The target is the tRNA threonylcarbamoyladenosine biosynthesis protein TsaE from Sandaracinus amylolyticus.

Target sequence: MEIELPTRRAMRRFGARLASLLREGDVVFLEGPLGAGKTFLVRAIARGLRVPEREPITSPTFTLVHEITSGRVAITHADLYRLDDPGELDALGLPEAITRSITIVEWGARFAEHLAPDGIVVTIGGRDAARGRHVTIASRGPRGVAIIDALRAPEAQ

Starting minibinder: MSLEEVVLEFVFRSKDKDFSIRLFRAKNGKHAYVVFKRGKSSSTIFLVESLEELEEVLEYILKIVES

Folding the sequences together gives this model.
């Protein structure tokens, strides 16, 4: 599935739409170069899940895993850029966290088979914040297919 | 949690909120984890590779505790 998101407002609406379709146990892999807007999309999803505006959703230097339970559903945000060894994911309790939250993973492609065989991969292209983003969405299994099928359906009013 | 040995743990209360900071050494000996909890609403794990990086993480945590 491919989507053109011409503005930051369109990206926020897309994040809110995803939030309405995601449920506990779902995994979203975010792909794209540094500065592509991955953390912006995480923030948009979290706001759609009713995480309060006062709750910071940032990517401070050295953050590996951030769990937030102040919204409608628990969110696990992982940035695996610095992680070398898949065994560390088990030690950090990430597989267990996935079962109890909506999980969003940045830089997780090399760990995808270890973490979850299902879910979706969202790839964000385009780096100019004044211009739109080209977004591709792929499924990793039946649940991922269901999410994509729901995204293709017209939005409910 | 199956991380190696806990090196340091602080559990404290500030402005009627509970916090904890735990430091773990990674098995590979190359880095450490800092686990910061704010009551039951938030948990953050940081990966640090030096004392300078640990200092930066602790400064960020202090801003959160004081906010």
């Amino acid at each position: 599935m491919e989507i053109e998101l011409p503005t930051r407002r369109a990206m926020r609406r897309f994040g809110a739409r995803l939030a309405s379709l995601l449920r506990e146990g779902d995994v979203v892999f975010l792909e794209g170069p540094l500065g592509a807007g991955k953390t912006f999309l995480v923030r948009a999803i979290a706001r759609g899940l009713r995480v309060p505006e006062r709750e910071p959703i940032t990517s401070p230097t050295f953050t590996l895993v951030h769990e937030i339970t102040s919204g409608r559903v628990a969110i696990t945000h992982a940035d695996l850029y610095r992680l070398d060894d898949p065994g560390e994911l088990d030690a950090l309790g990430l597989p267990e966290a996935i079962t109890r939250s909506i999980t969003i993973v940045e830089w997780g492609a090399r760990f995808a088979e270890h973490l979850a065989p299902d879910g979706i991969v969202v790839t964000i292209g385009g780096r100019d914040a004044a211009r739109g983003r080209h977004v591709t969405i792929a499924s990793r299994g039946p649940r991922g297919v269901a999410i994509i099928d729901a995204l293709r359906a017209p939005e409910a009013q | 949690m199956s991380l190696e040995e806990v090196v340091l743990e602080f559990v404290f209360r500030s402005k009627d909120k509970d916090f904890s900071i735990r430091l773990f050494r990674a098995k590979n000996g190359k880095h450490a984890y800092v686990v910061f909890k704010r009551g039951k609403s938030s948990s953050t794990i940081f990966l640090v590779e030096s004392l300078e990086e640990l200092e930066e993480v602790l400064e960020y945590i202090l801003k959160i505790v004081e906010s």

Every structure and effect on binding described here is a model's prediction, a plausible guess rather than a measurement.

The first candidate, S41T, came out level with its parent, the starting design, in the prediction. On the binder's fourth strand, serine and threonine made the same backbone hydrogen bonds with the target's T69. The extra methyl group brought no evident benefit, and the change was not kept.

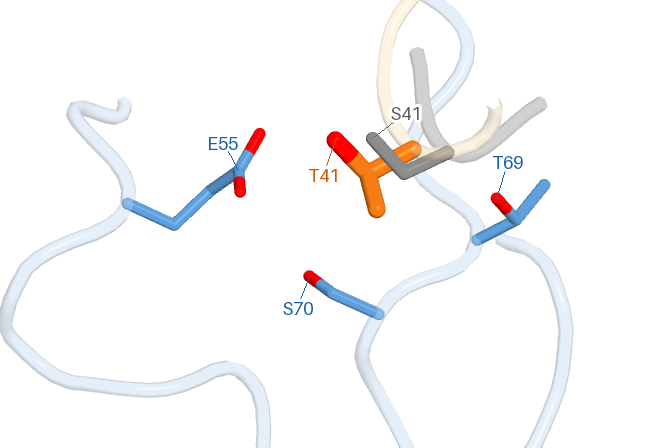
S41T near the target's E55, T69 and S70, with the old side chain in gray, the new one in orange and target residues in blue. Here and below, any dashes link polar atoms that lie close in one sampled model; only those that persist from model to model count as bonds in the text.

L3Y+K40I+E53P came out behind. In the binder's N-terminal loop, L3 had rested against the target's A91 and L92, while tyrosine found no stable partner. I40 preserved a backbone bond to the target's T69. P53, in the binder's helix, still touched the target's F62 but gave up the salt bridge to R82, and the binder's E49 lost that arginine too. Proline may also have strained the helix.

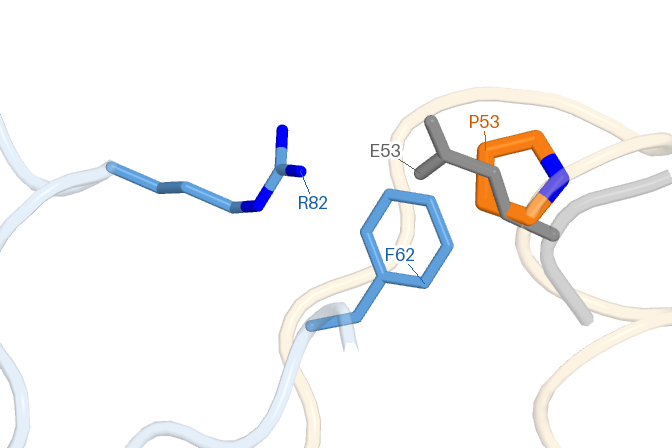
E53P with the target's F62 and R82.

S2L+Y33V+E53F fell far behind, and the model could not place it reliably. Y33, on the binder's third strand, had covered the target's L64 and L92 and hydrogen-bonded to E88. Valine is short and has no hydroxyl, and phenylalanine at 53 cannot form a salt bridge, so either could have been costly.

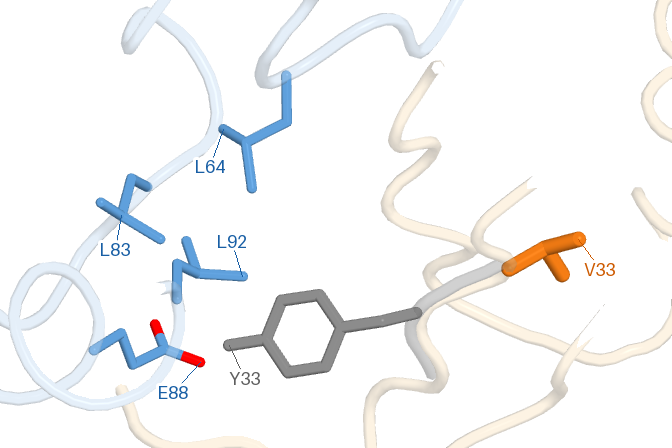
Y33V, laid onto the parent's pose, with the target's L64, L83, E88 and L92.

With S2L+S41N+L47D, the prediction put the candidate behind the parent. L2 and N41 kept their backbone bonds and added packing on the target's A91 and S70, respectively. At the end of the binder's fourth strand, however, D47 lost leucine's contacts with the target's R82. An acid may be unwelcome so near the target's D84 and E88.

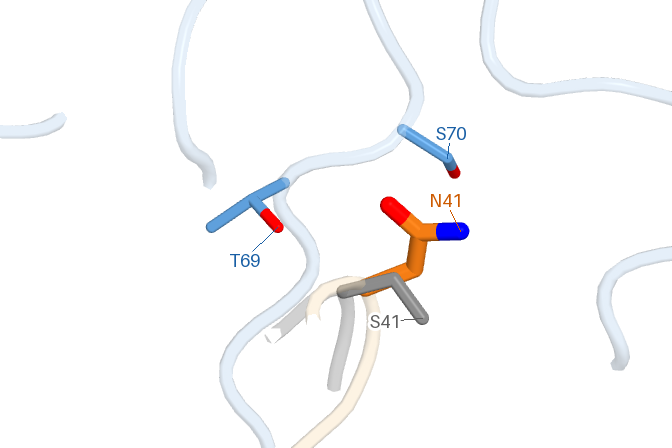
S41N with the target's T69 and S70.

S41T+E49Y finished about even and was not carried forward. T41 brushed the target's S70 but lost one of its bonds to T69. In the loop after the strand, Y49 still lay against the target's R82, trading glutamate's salt bridge for a hydrogen bond to the arginine's backbone.

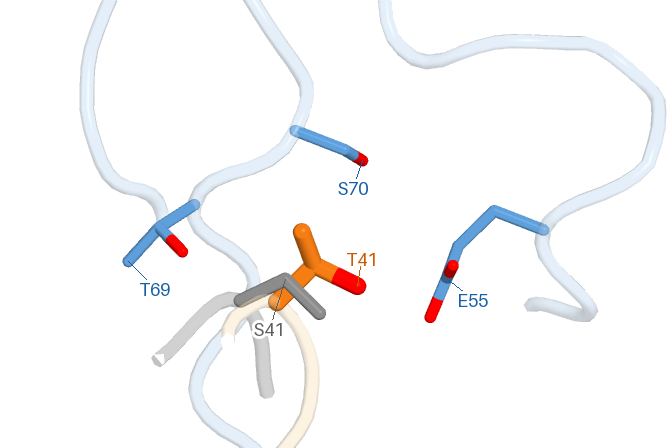
S41T with the target's E55, T69 and S70.

N28S left the prediction essentially unchanged, so the parent stayed. This binder loop position only grazed the target's E88 with either side chain.

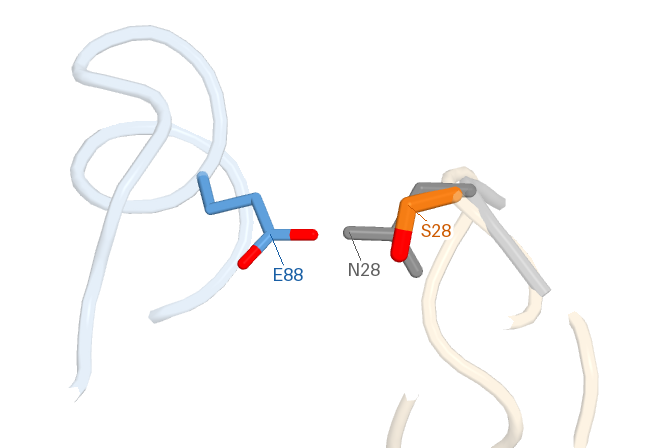
N28S with the target's E88.

F46D+L47D came out far behind, with no trustworthy model of the complex. The binder's F46 had packed against the target's F62 and T63, and its L47 against L64 and R82. Two adjacent aspartates probably removed much of the strand's hydrophobic grip, and their charges would be expensive to bury.

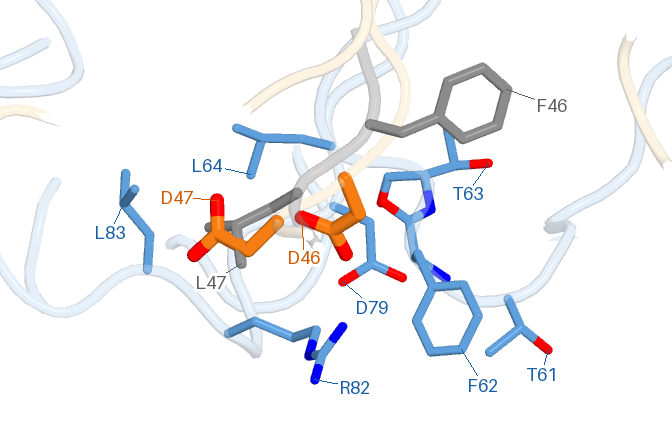
F46D+L47D, laid onto the parent's pose, with target residues including F62, T63, L64 and R82.

L47K came out ahead in the prediction and became the parent. Lysine preserved the backbone bond to the target's F62 and the packing on L64, while adding salt bridges to D84 and E88 and a hydrogen bond to the backbone of R82. Its long carbon chain apparently stood in for leucine as its positive tip reached the acids, which seems to have outweighed the loss of the hydrogen bond from the binder's H31 to E88.

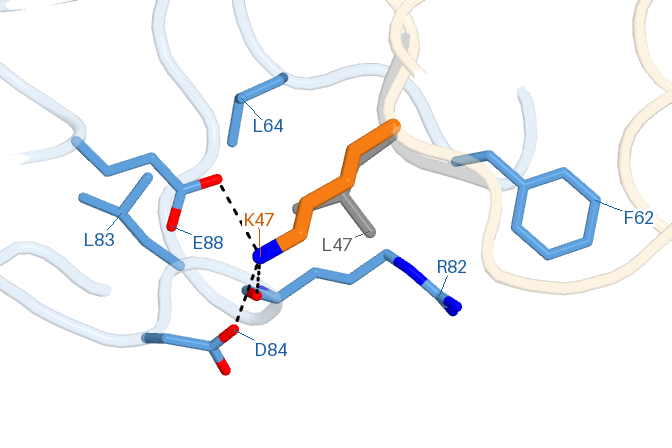
L47K with the target's F62, L64, R82, D84 and E88.

M1L+L3W+E53R landed far behind this new parent. L1 settled on the target's L92, while W3 hardly reached A91. R53 hydrogen-bonded to the backbone of the target's F62, but it replaced the salt bridge to R82 with two positive charges side by side. That repulsion may have shifted the interface, since the binder's K47 also lost its hold on F62 and L64.

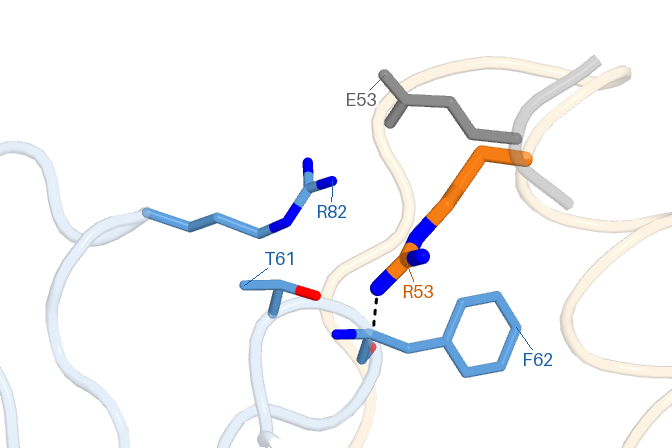
E53R with the target's T61, F62 and R82.

For S2D+S42I, the prediction was a tie, and neither change was kept. D2 held the same backbone bond to the target's A91, which asks little of the side chain. On the binder's fourth strand, I42 packed against the target's E55 where serine had hydrogen-bonded to it.

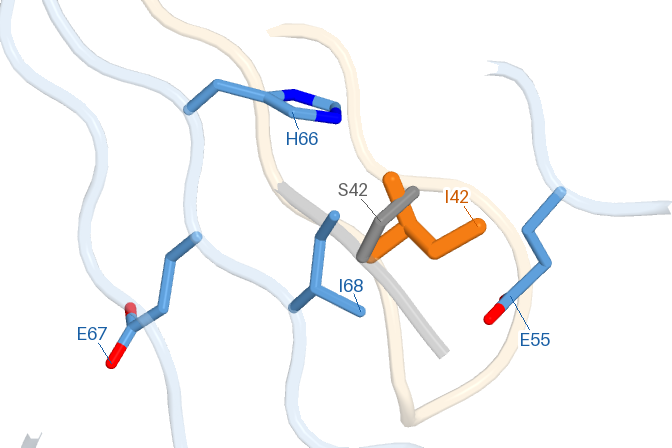
S42I with the target's E55, H66, E67 and I68.

I45A+K47R+E53Q came out far behind and could not be docked with confidence. The binder's I45 had paired with the target's strand at L64 and V65, with its side chain against V65 and L92, so alanine probably left a hollow. Glutamine removed the charge facing the target's R82, and arginine may have fitted differently from lysine, but the three effects could not be separated.

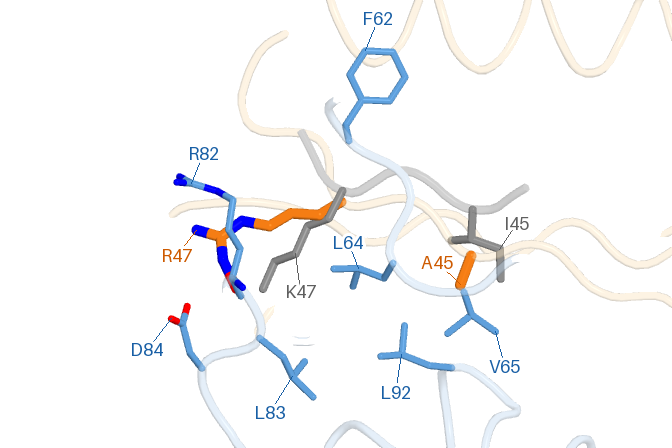
I45A+K47R with target residues including V65, R82, D84 and L92.

M1R ran level with the parent and was set aside. The binder's first residue had only skimmed the target's A91 and L92, and arginine made no lasting contact at all.

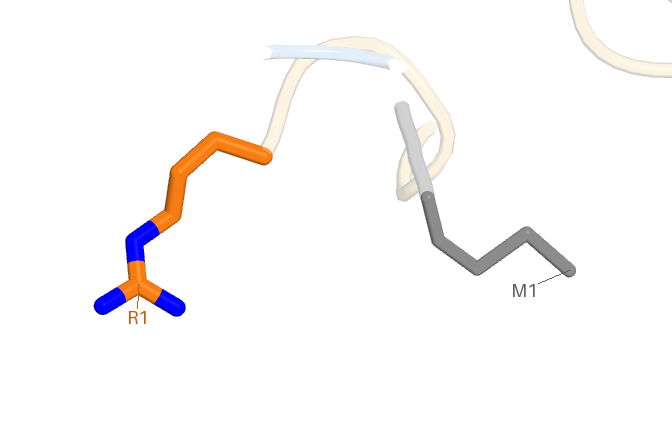
M1R, with the old binder laid onto the new pose and no target residue close enough to be drawn.

T44W moved ahead in the prediction and was carried forward. Like threonine, tryptophan sat on the binder's fourth strand against the target's H66, and the binder's S41 now touched S70 as well. The contacts changed little, so the explanation is tentative: the broad indole ring probably covered the histidine more fully.

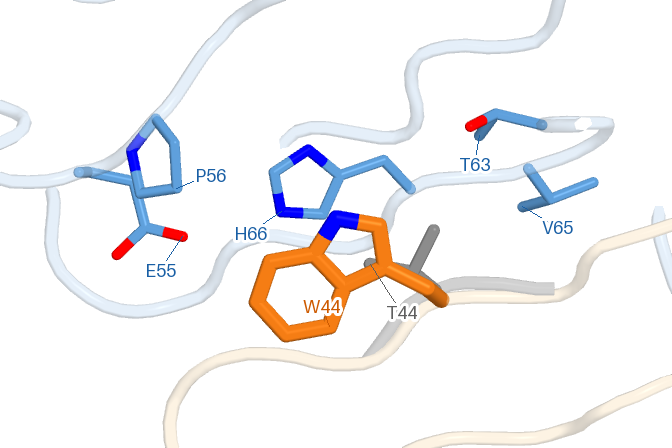
T44W with the target's E55, P56, T63, V65 and H66.

H31F+S41T+Y60Q came out ahead and became the next parent. In a binder loop, F31 packed against the target's E88, which histidine had by then barely reached. T41 added a hydrogen bond to the target's E55. From the helix, Q60 stayed on the target's P60 and swapped tyrosine's hydrogen bond to T58 for one to the backbone of T61, while the binder's W44 picked up the backbone of T58. S41T had been neutral in an earlier parent, but no single change could be credited here.

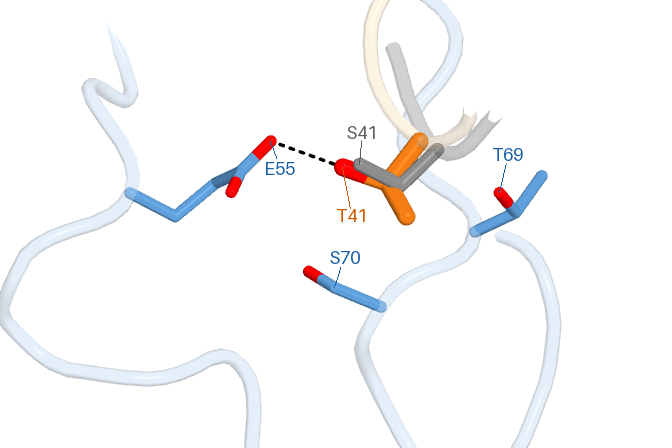
S41T with the target's E55, T69 and S70.

F31Q+E49L+V57N dropped far behind. Q31 lost the ring's packing on the target's E88, L49 touched R82 without a salt bridge, and in the binder's helix N57 pulled away from the target's F62, where valine had been snug. Losing nonpolar cover in two places, along with a charge pair, was a plausible cause.

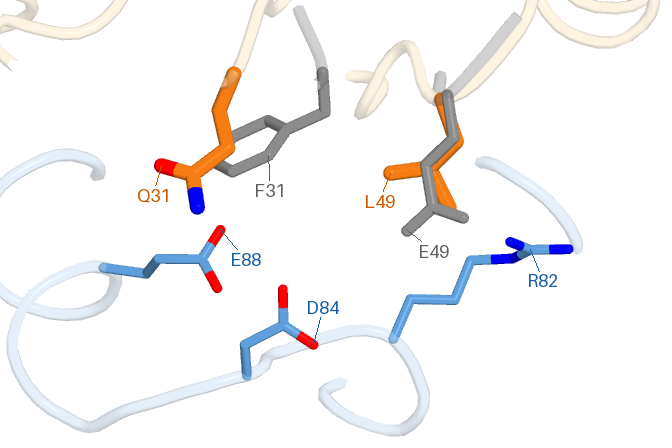
F31Q+E49L with the target's R82, D84 and E88.

The prediction placed S43T+E49Y+I64L ahead, and all three changes were kept. T43 maintained the backbone pairing with the target's E67. E49 had bridged to the target's R82 but also sat near the like-charged D84, whereas tyrosine packed on the former and hydrogen-bonded to the latter. At binder position 64, in the helix, leucine made firmer contact with the target's P56. Relief of repulsion may have helped, although E49Y had brought no gain in its earlier combination.

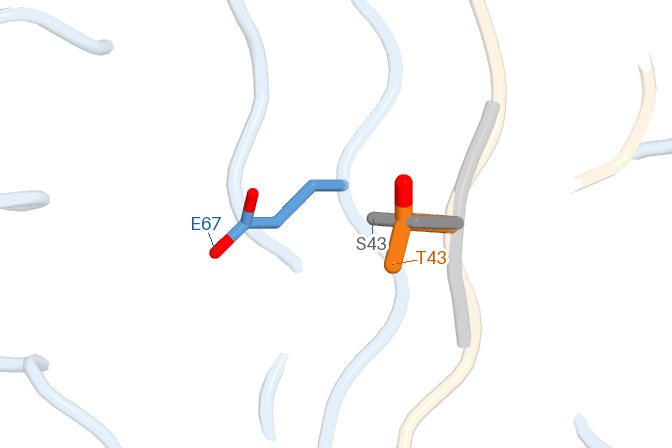
S43T with the target's E67.

R38A+F46T+Y49L came out behind. Alanine on the binder's third strand no longer reached the target's P56. T46 kept the target's F62 and T63 but fell short of P60, and L49 lay on R82 with no hydroxyl to offer D84. Each smaller side chain gave something up, so the cost may have been shared.

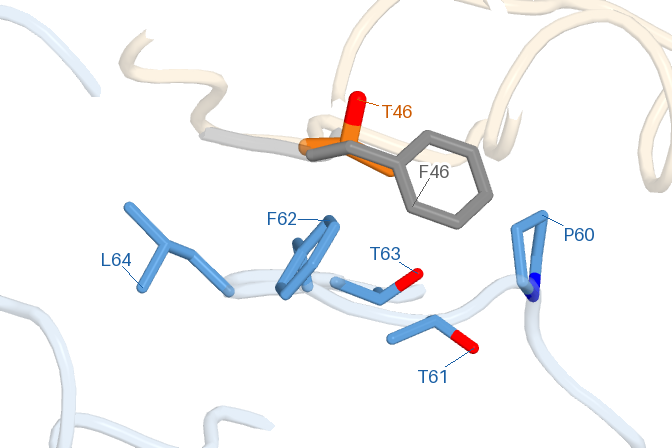
F46T with the target's P60, T61, F62, T63 and L64.

Y33F+F46L+Y49W trailed the parent by a wide margin. F33 retained the target's L92 but lost L64 and the hydrogen bond to E88. L46 missed the target's P60, and W49 left R82 to lie against D84 without hydrogen-bonding to it. These conservative-looking swaps removed two tyrosine hydroxyls, suggesting that hydrophobic bulk alone was not enough.

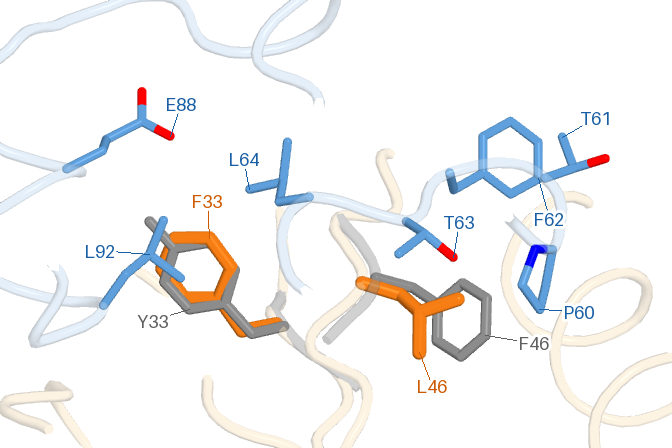
Y33F+F46L with target residues including P60, F62, L64, E88 and L92.

M1R+E4G came out ahead in the prediction and was kept. This time R1 formed a salt bridge with the target's E67 and packed on L92, which the binder's L3 also reached. Position 4 had no steady contact before or after. Since M1R alone had made no difference in an earlier parent, glycine may have freed the N-terminus to settle into place, though the intervening changes could also have mattered.

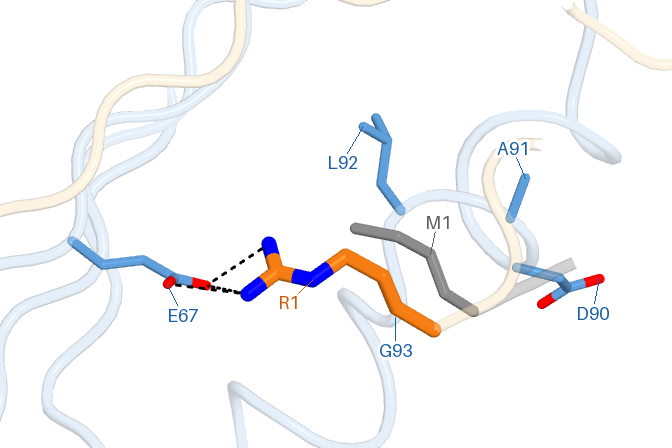
M1R with the target's E67, D90, A91, L92 and G93.

That candidate was the best overall and came out far ahead of the starting design, with a confidently predicted interface. It carried M1R+E4G+H31F+S41T+S43T+T44W+L47K+E49Y+Y60Q+I64L.

Final sequence: RSLGEVVLEFVFRSKDKDFSIRLFRAKNGKFAYVVFKRGKTSTWIFKVYSLEELEEVLEQILKLVES

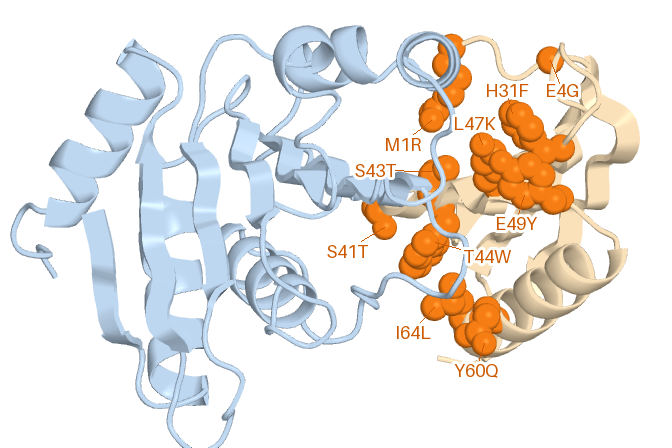
The final complex, with the target in pale blue, the binder in pale orange and side chains that differ from the start as orange spheres.

For this target, the predictions favor a binder that pairs strand to strand, with its residues 41 to 47 running along the target from T69 back to F62. That strand does best with substantial side chains: tryptophan at 44 over the target's H66, isoleucine at 45 against V65 and L92, phenylalanine at 46 against P60, F62 and T63, and lysine at 47 reaching D84 and E88. The gains from W44 and K47 are the clearest, because each was tested alone.

Around the strand, the predictions favor side chains that both pack and make a polar contact. These include the binder's Y33 at the target's L64, L92 and E88, its Y49 at R82 and D84, and its E53 at F62 and R82. Nonpolar residues at binder positions 31 and 57 cover the target's E88 and F62, and an arginine on a flexible N-terminus may reach E67. Binder positions 2, 28 and 42 look more forgiving.

The changes to avoid are aspartate at 46 or 47, smaller side chains at 45 or 46, loss of the tyrosine at 33, leucine or tryptophan at 49, and loss of the acid at 53. Each appeared only in combinations, so its individual cost is uncertain, but every candidate carrying one came out behind in the prediction.